# Shaping a minibinder for a mycobacterial methyltransferase domain

How can a small protein cover a hydrophobic surface while satisfying the backbone groups and charged side chains around it? That is the problem posed by this site on a methyltransferase type 11 domain-containing protein from Mycobacteriaceae.

Target sequence: MEGDAQALRFEDDSFDRVISAIGHMFAPDHQRAADELRRVCRPDGRIAIACWTPEGPIGSMFKTVGSISPPPPEGFQSPLLWGTEDHVRELLGGTIEFERHSVEFREPSPESYADFMLTSFPPLIAARAQLGEQLVRDTYLGWVIDVNEATDGTLYYRGEYLVAVA

Starting binder, 78 residues: MKFSKKEKKLLKEIEEIDKEIKEGAKKKKKDENADPEKLLDFSKVRVVELDGFAIIIFPPPGKYTIYYIKYLLFYLNQ

All structures and effects on binding here are a prediction model's presumably reasonable guesses, and none has been measured. Each design is made from, and compared with, the best so far, called the incumbent.

## 1. V45P

Does V45P leave the binder's affinity intact? No, predicted affinity drops.

The binder's loop residue Val45 makes a backbone hydrogen bond with target Gly3 and rests against Gly3, Asp4, Ala5 and Gly23. With proline, the model cannot place the binder reliably, so there are no new contacts to inspect. Proline restricts the backbone, which may be awkward in this setting. The starting design remains the incumbent.

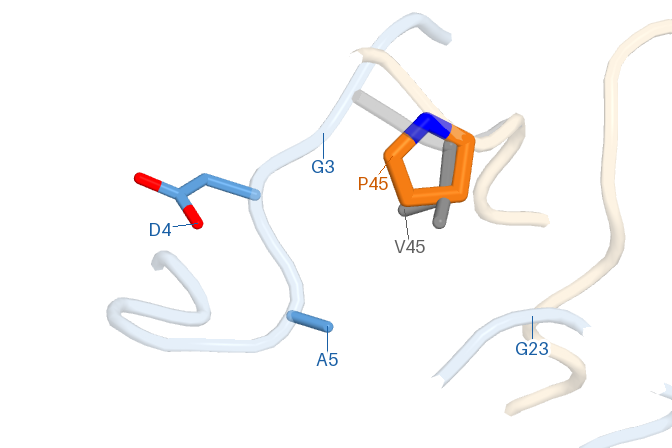
V45P, with the old side chain gray, the new one orange, and target Gly3, Asp4, Ala5 and Gly23 blue. Dashes in these pictures mark polar contacts in a single prediction; the description keeps to bonds found in a majority of the models.

## 2. K63Q

Any binding penalty from K63Q? None is predicted, and no bonus either.

Lys63, in the binder's third helix, hydrogen-bonds to the backbone of target Arg106, whereas glutamine only grazes target Glu107. That bond seems to be worth little, perhaps because water competes for it. The incumbent stays.

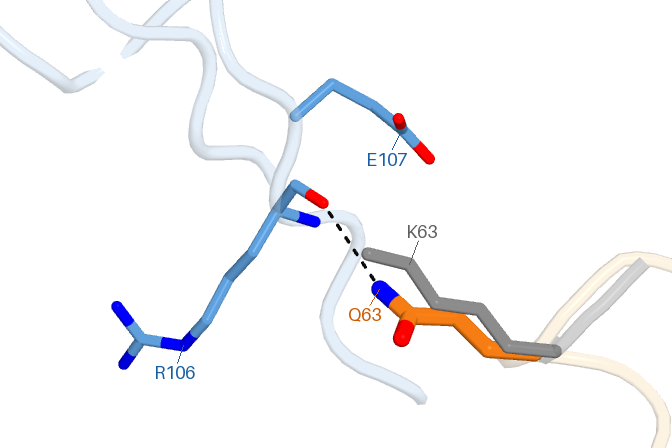
K63Q beside target Arg106 and Glu107.

## 3. F42P+F53V+L76A

Would F42P+F53V+L76A be worth keeping for binding purposes? Not especially; predicted binding barely changes.

In the binder's second helix, Pro42 keeps phenylalanine's contact with target Phe26 but trades Pro122, Pro123 and Ala126 for Pro28. Binder Val53, in the second strand, and Ala76, in the third helix, both lose target Ile19 and touch only Arg17. The contacts do not explain why so much trimming is tolerated. The substitutions are not kept.

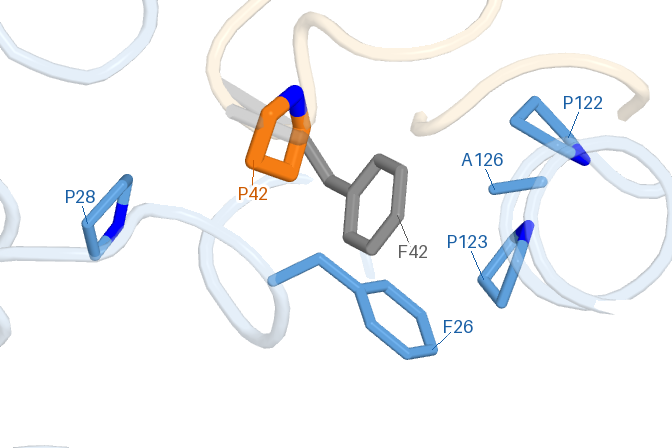
F42P with target Phe26, Pro28, Pro122, Pro123 and Ala126.

## 4. D41E+F58W+I69L

What is the effect of D41E+F58W+I69L on binding? Negative, the model predicts.

The binder's loop residue Phe58 nestles among target Gly23, Phe26, Phe121, Pro122 and Pro123. In the binder's helices, Ile69 meets target Ala21 and Asp41 brushes target Pro28. No dependable bound arrangement emerges after the substitutions. Tryptophan may be too bulky for its pocket, though the other changes could contribute. The incumbent stands.

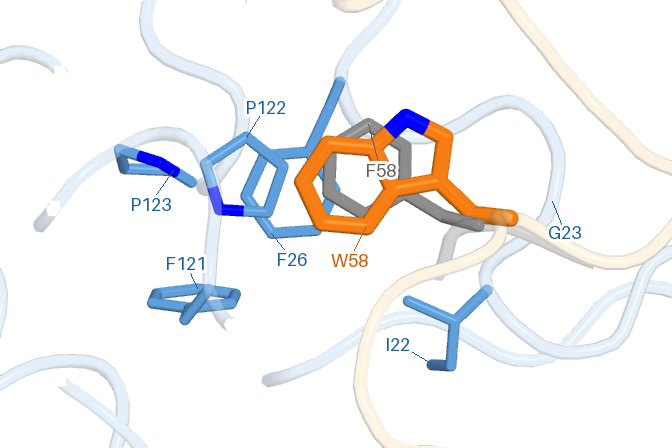
F58W among target Ile22, Gly23, Phe26, Phe121, Pro122 and Pro123.

## 5. I21W+F53Y

With I21W+F53Y, is binding tightened or loosened? Tightened, by the look of the prediction.

In the binder's first helix, Ile21 has no lasting target contact, while tryptophan just reaches target Ser120. Binder Tyr53 stays against target Arg17 but loses Ile19. Its hydroxyl may suit that charged neighbour, but the contacts offer no clear explanation. Both substitutions enter the new incumbent.

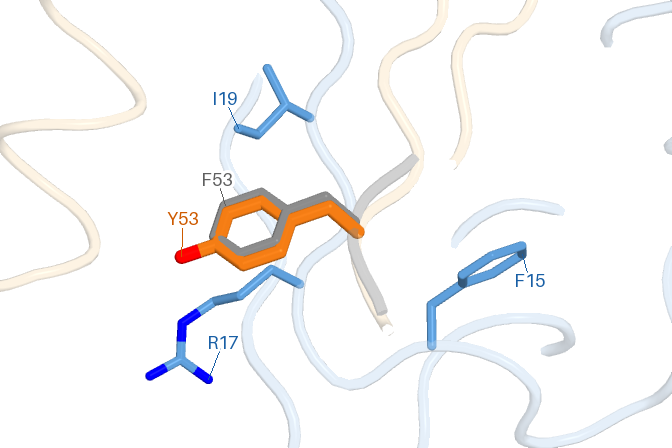
F53Y near target Phe15, Arg17 and Ile19.

## 6. S43Q+V45I+A54I

Does S43Q+V45I+A54I leave affinity intact? Yes, computed affinity is about the same.

In the binder's loop, Gln43 gives up serine's hydrogen bonds to target Asp4 and Ala5 and leans on Pro28, while binder Ile45 reproduces valine's contacts. On the binder's second strand, Ala54 touches target Phe15, and isoleucine adds Phe10 and Val18. Gains and losses may cancel. The incumbent is unchanged.

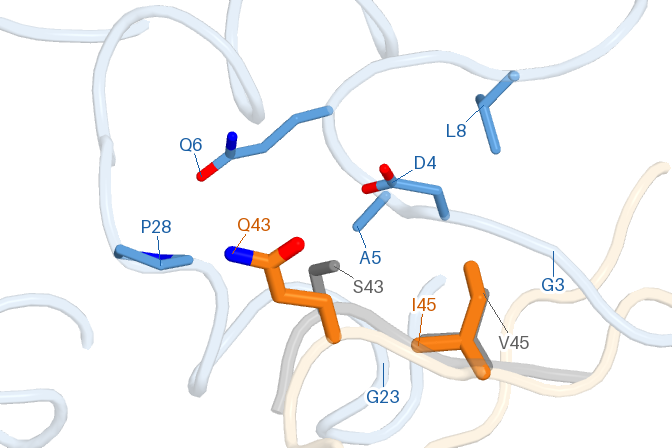
V45I and S43Q with target Gly3, Asp4, Ala5, Gln6, Gly23 and Pro28.

## 7. S43F+V45P+A54V

Any binding penalty from S43F+V45P+A54V? None; the model predicts a bonus.

Binder Phe43 leaves serine's partners for target Thr119, Ser120 and Ile125. Binder Pro45 keeps the backbone bond to target Gly3 without valine's packing. Binder Val54 adds target Phe10 and Val18 while preserving backbone bonds to Arg17 and Ile19.

Extra hydrophobic burial plausibly helps, though no substitution can take sole credit. V45P, unfavorable alone in design 1, is evidently acceptable in this company. All three are carried forward.

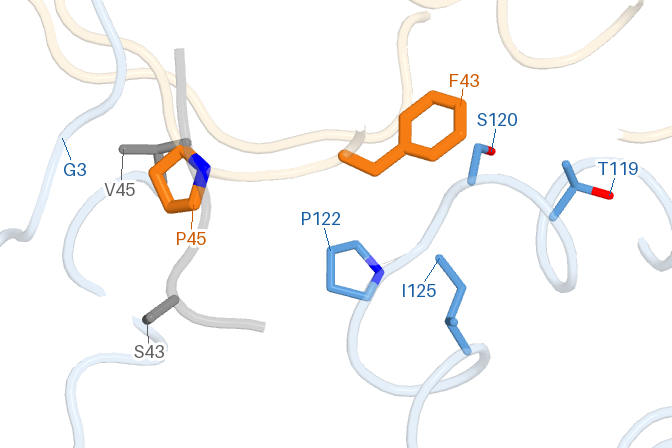
S43F and V45P, with the old binder laid onto the new pose, near target Gly3, Thr119, Ser120, Pro122 and Ile125.

## 8. L40M+E49Y+L76D

If L40M+E49Y+L76D were adopted, would it be worth keeping? No, predicted binding declines sharply.

Binder Leu76 covers target Arg17, Ile19, Arg46 and Ala48. Aspartate forms a salt bridge and a hydrogen bond with Arg17 but abandons the rest. In the binder's second helix, Met40 loses leucine's hold on target Pro122 and Ile125. On its first strand, Tyr49 keeps target Phe10 and Phe15 and adds Met1.

Since design 3 tolerates alanine at position 76, the likelier costs are a charge beside hydrophobic surface or the lost Leu40 packing. The incumbent stays.

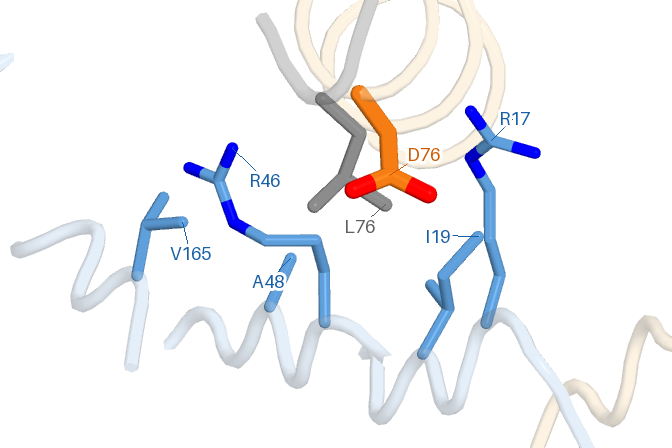
L76D with target Arg17, Ile19, Arg46, Ala48 and Val165.

## 9. F43S+V54A

In brief, what is the effect of F43S+V54A on binding? Strongly negative, as modelled.

This undoes two substitutions from design 7 and leaves the proline. Binder Ser43 finds no stable partner in place of phenylalanine's, and binder Ala54 loses target Phe10 and Val18 despite keeping its backbone bonds. The larger side chains appear important as a pair, with their separate shares unknown. The incumbent retains both.

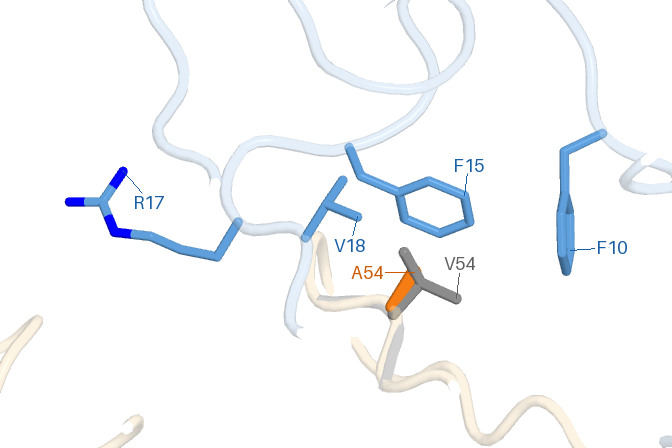
V54A with target Phe10, Phe15, Arg17 and Val18.

## 10. R46A+I55V+Y64M

Does R46A+I55V+Y64M tighten or loosen binding? It loosens it greatly, going by the prediction.

Binder Arg46, on the first strand, skims target Met1, Glu2 and Gly3; alanine skims only Met1. Binder Val55 still meets target Ile19. In the binder's third helix, Met64 keeps tyrosine's contacts with target Val103 and Phe105 and adds Trp52. Elsewhere, some packing against target Phe116, Thr119 and Ile125 disappears, but the local contacts do not explain so large a drop. Nothing is carried forward.

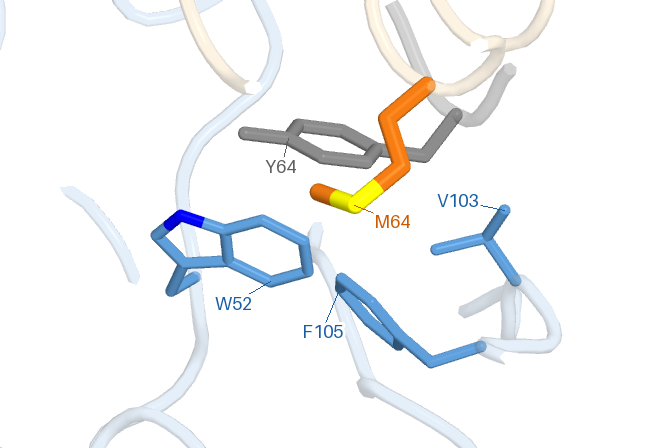
Y64M beside target Trp52, Val103 and Phe105.

## 11. A25L+Y64F

Is affinity intact after A25L+Y64F? No, it is expected to drop.

In the binder's first helix, Ala25 sits against target Phe116, whereas leucine meets Ser120 instead. Binder Phe64 keeps target Val103 and Phe105 but lacks tyrosine's hydroxyl. Either the added bulk or the missing polar group could be responsible. The incumbent holds.

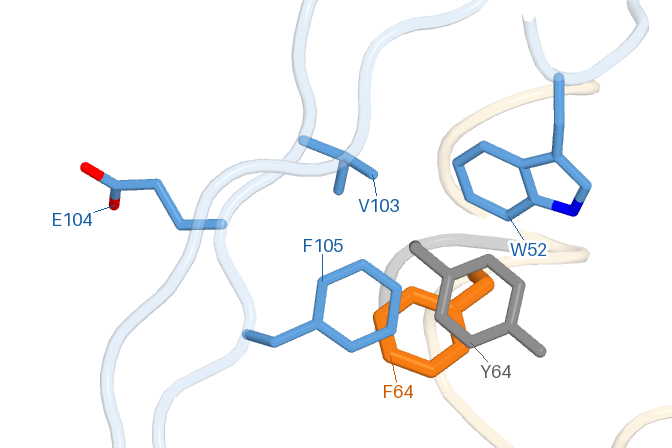
Y64F with target Trp52, Val103, Glu104 and Phe105.

## 12. P45L+R46N

Any binding penalty from P45L+R46N? Yes, a large predicted penalty.

Binder Leu45 keeps the backbone bond to target Gly3 and regains the packing of the original valine, while binder Asn46 only grazes target Met1. Added contact is evidently not enough. Proline's rigidity may now support the loop, or binder Arg46, also replaced in design 10, may matter more than its light contacts suggest. The incumbent keeps both residues.

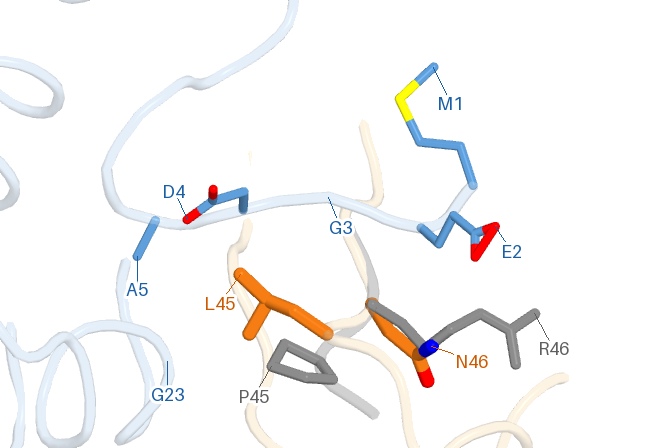
P45L+R46N with target Met1, Glu2, Gly3, Asp4, Ala5 and Gly23.

## 13. K29A

Would K29A be worth adopting for binding purposes? No, modelled binding declines with it.

Lys29, in the binder's first helix, lightly touches target Asp115 and Thr119; alanine brushes only Thr119. Binder Phe43 also loses target Thr119 and Ile125. The lysine may help position this region through attraction to the aspartate. It stays in the incumbent.

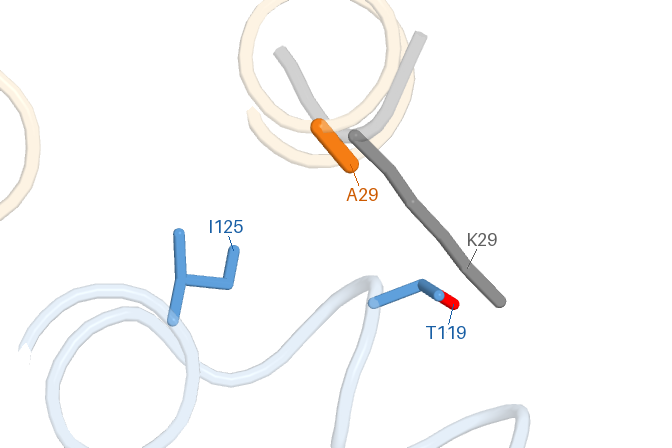
K29A, with the old binder laid onto the new pose, near target Thr119 and Ile125.

## 14. Y68I

What is the effect of Y68I on binding? Positive, according to the prediction.

Tyr68, in the binder's third helix, contacts target Ala21, Ile22, Trp52, Val103 and Tyr161. Isoleucine keeps only Ala21, Trp52 and Tyr161. A compact aliphatic side chain may fit this hydrophobic hollow more easily, with no hydroxyl to bury. This design becomes the incumbent.

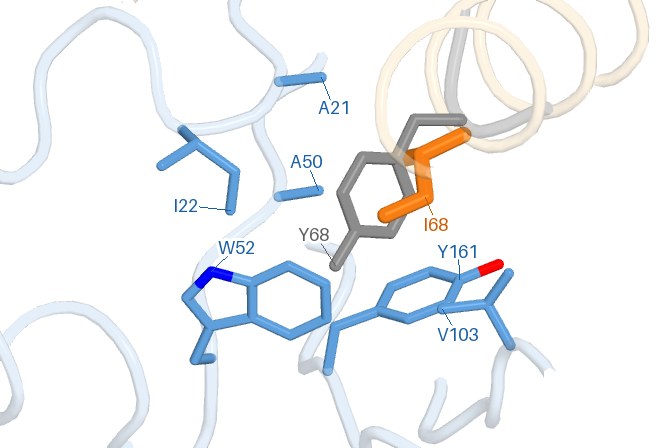
Y68I among target Ala21, Ile22, Ala50, Trp52, Val103 and Tyr161.

## 15. K22R+D41R

With K22R+D41R, is binding tightened or loosened? Seemingly neither, as computed.

In the binder's first helix, Arg22 lies against target Phe116, which lysine hardly reaches. Binder position 41 has no persistent target contact before or after. The extra packing seems to add little, and the incumbent stays.

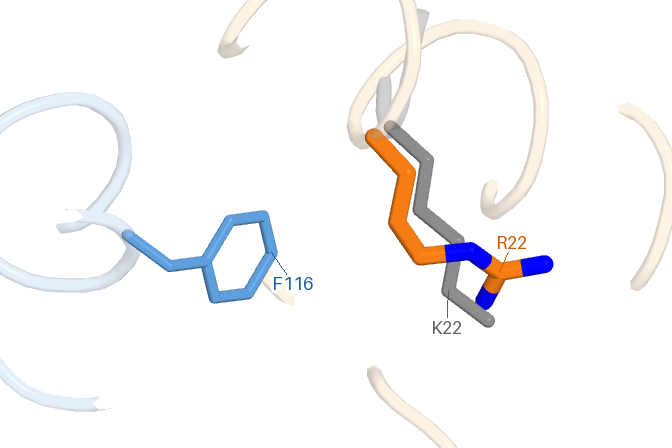
K22R beside target Phe116.

## What this target wants

The best overall is design 14, which carries I21W+S43F+V45P+F53Y+A54V+Y68I and is predicted to bind far better than the start, with a confidently modelled interface.

Final sequence: MKFSKKEKKLLKEIEEIDKEWKEGAKKKKKDENADPEKLLDFFKPRVVELDGYVIIIFPPPGKYTIYIIKYLLFYLNQ

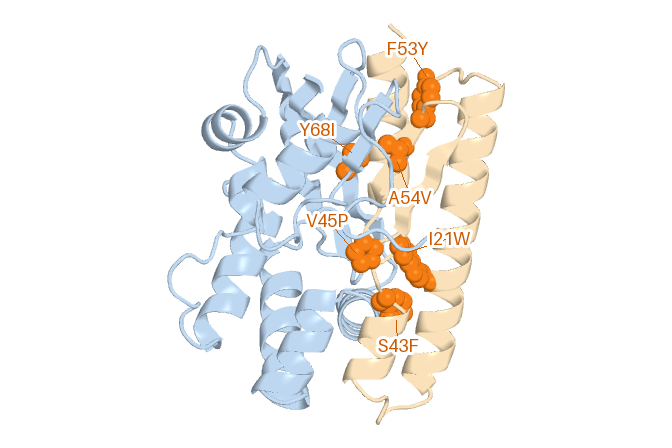
The final complex, with the target pale blue, the binder pale orange, and side chains that differ from the start as orange spheres.

The predictions favor backbone pairing surrounded by well-fitted hydrophobic side chains. Binder Gly52, Val54 and Ile56 hydrogen-bond along target Asp16, Arg17 and Ile19, while binder Pro45 and Val47 pair with target Gly3 and Met1. A branched side chain at binder position 54, reaching target Phe10 and Val18, is favored together with phenylalanine at 43 and proline at 45.

Binder Leu40, Phe43, Phe58 and Pro60 supply nonpolar cover for the target stretch from Phe116 to Ile125. The binder's third helix lays aliphatic Ile68, Leu72 and Leu76 on the target's strands, with isoleucine preferred to tyrosine at 68. Its Tyr64, Tyr71 and Tyr75 combine packing with hydrogen bonds to target glutamates.

The predictions also favor keeping binder Lys29, and they discourage proline at 45 without its accompanying substitutions. With less certainty, because these changes come in groups, they argue against tryptophan at 58, aspartate at 76, leucine at 25, and replacing binder Leu40, Arg46 or Tyr64.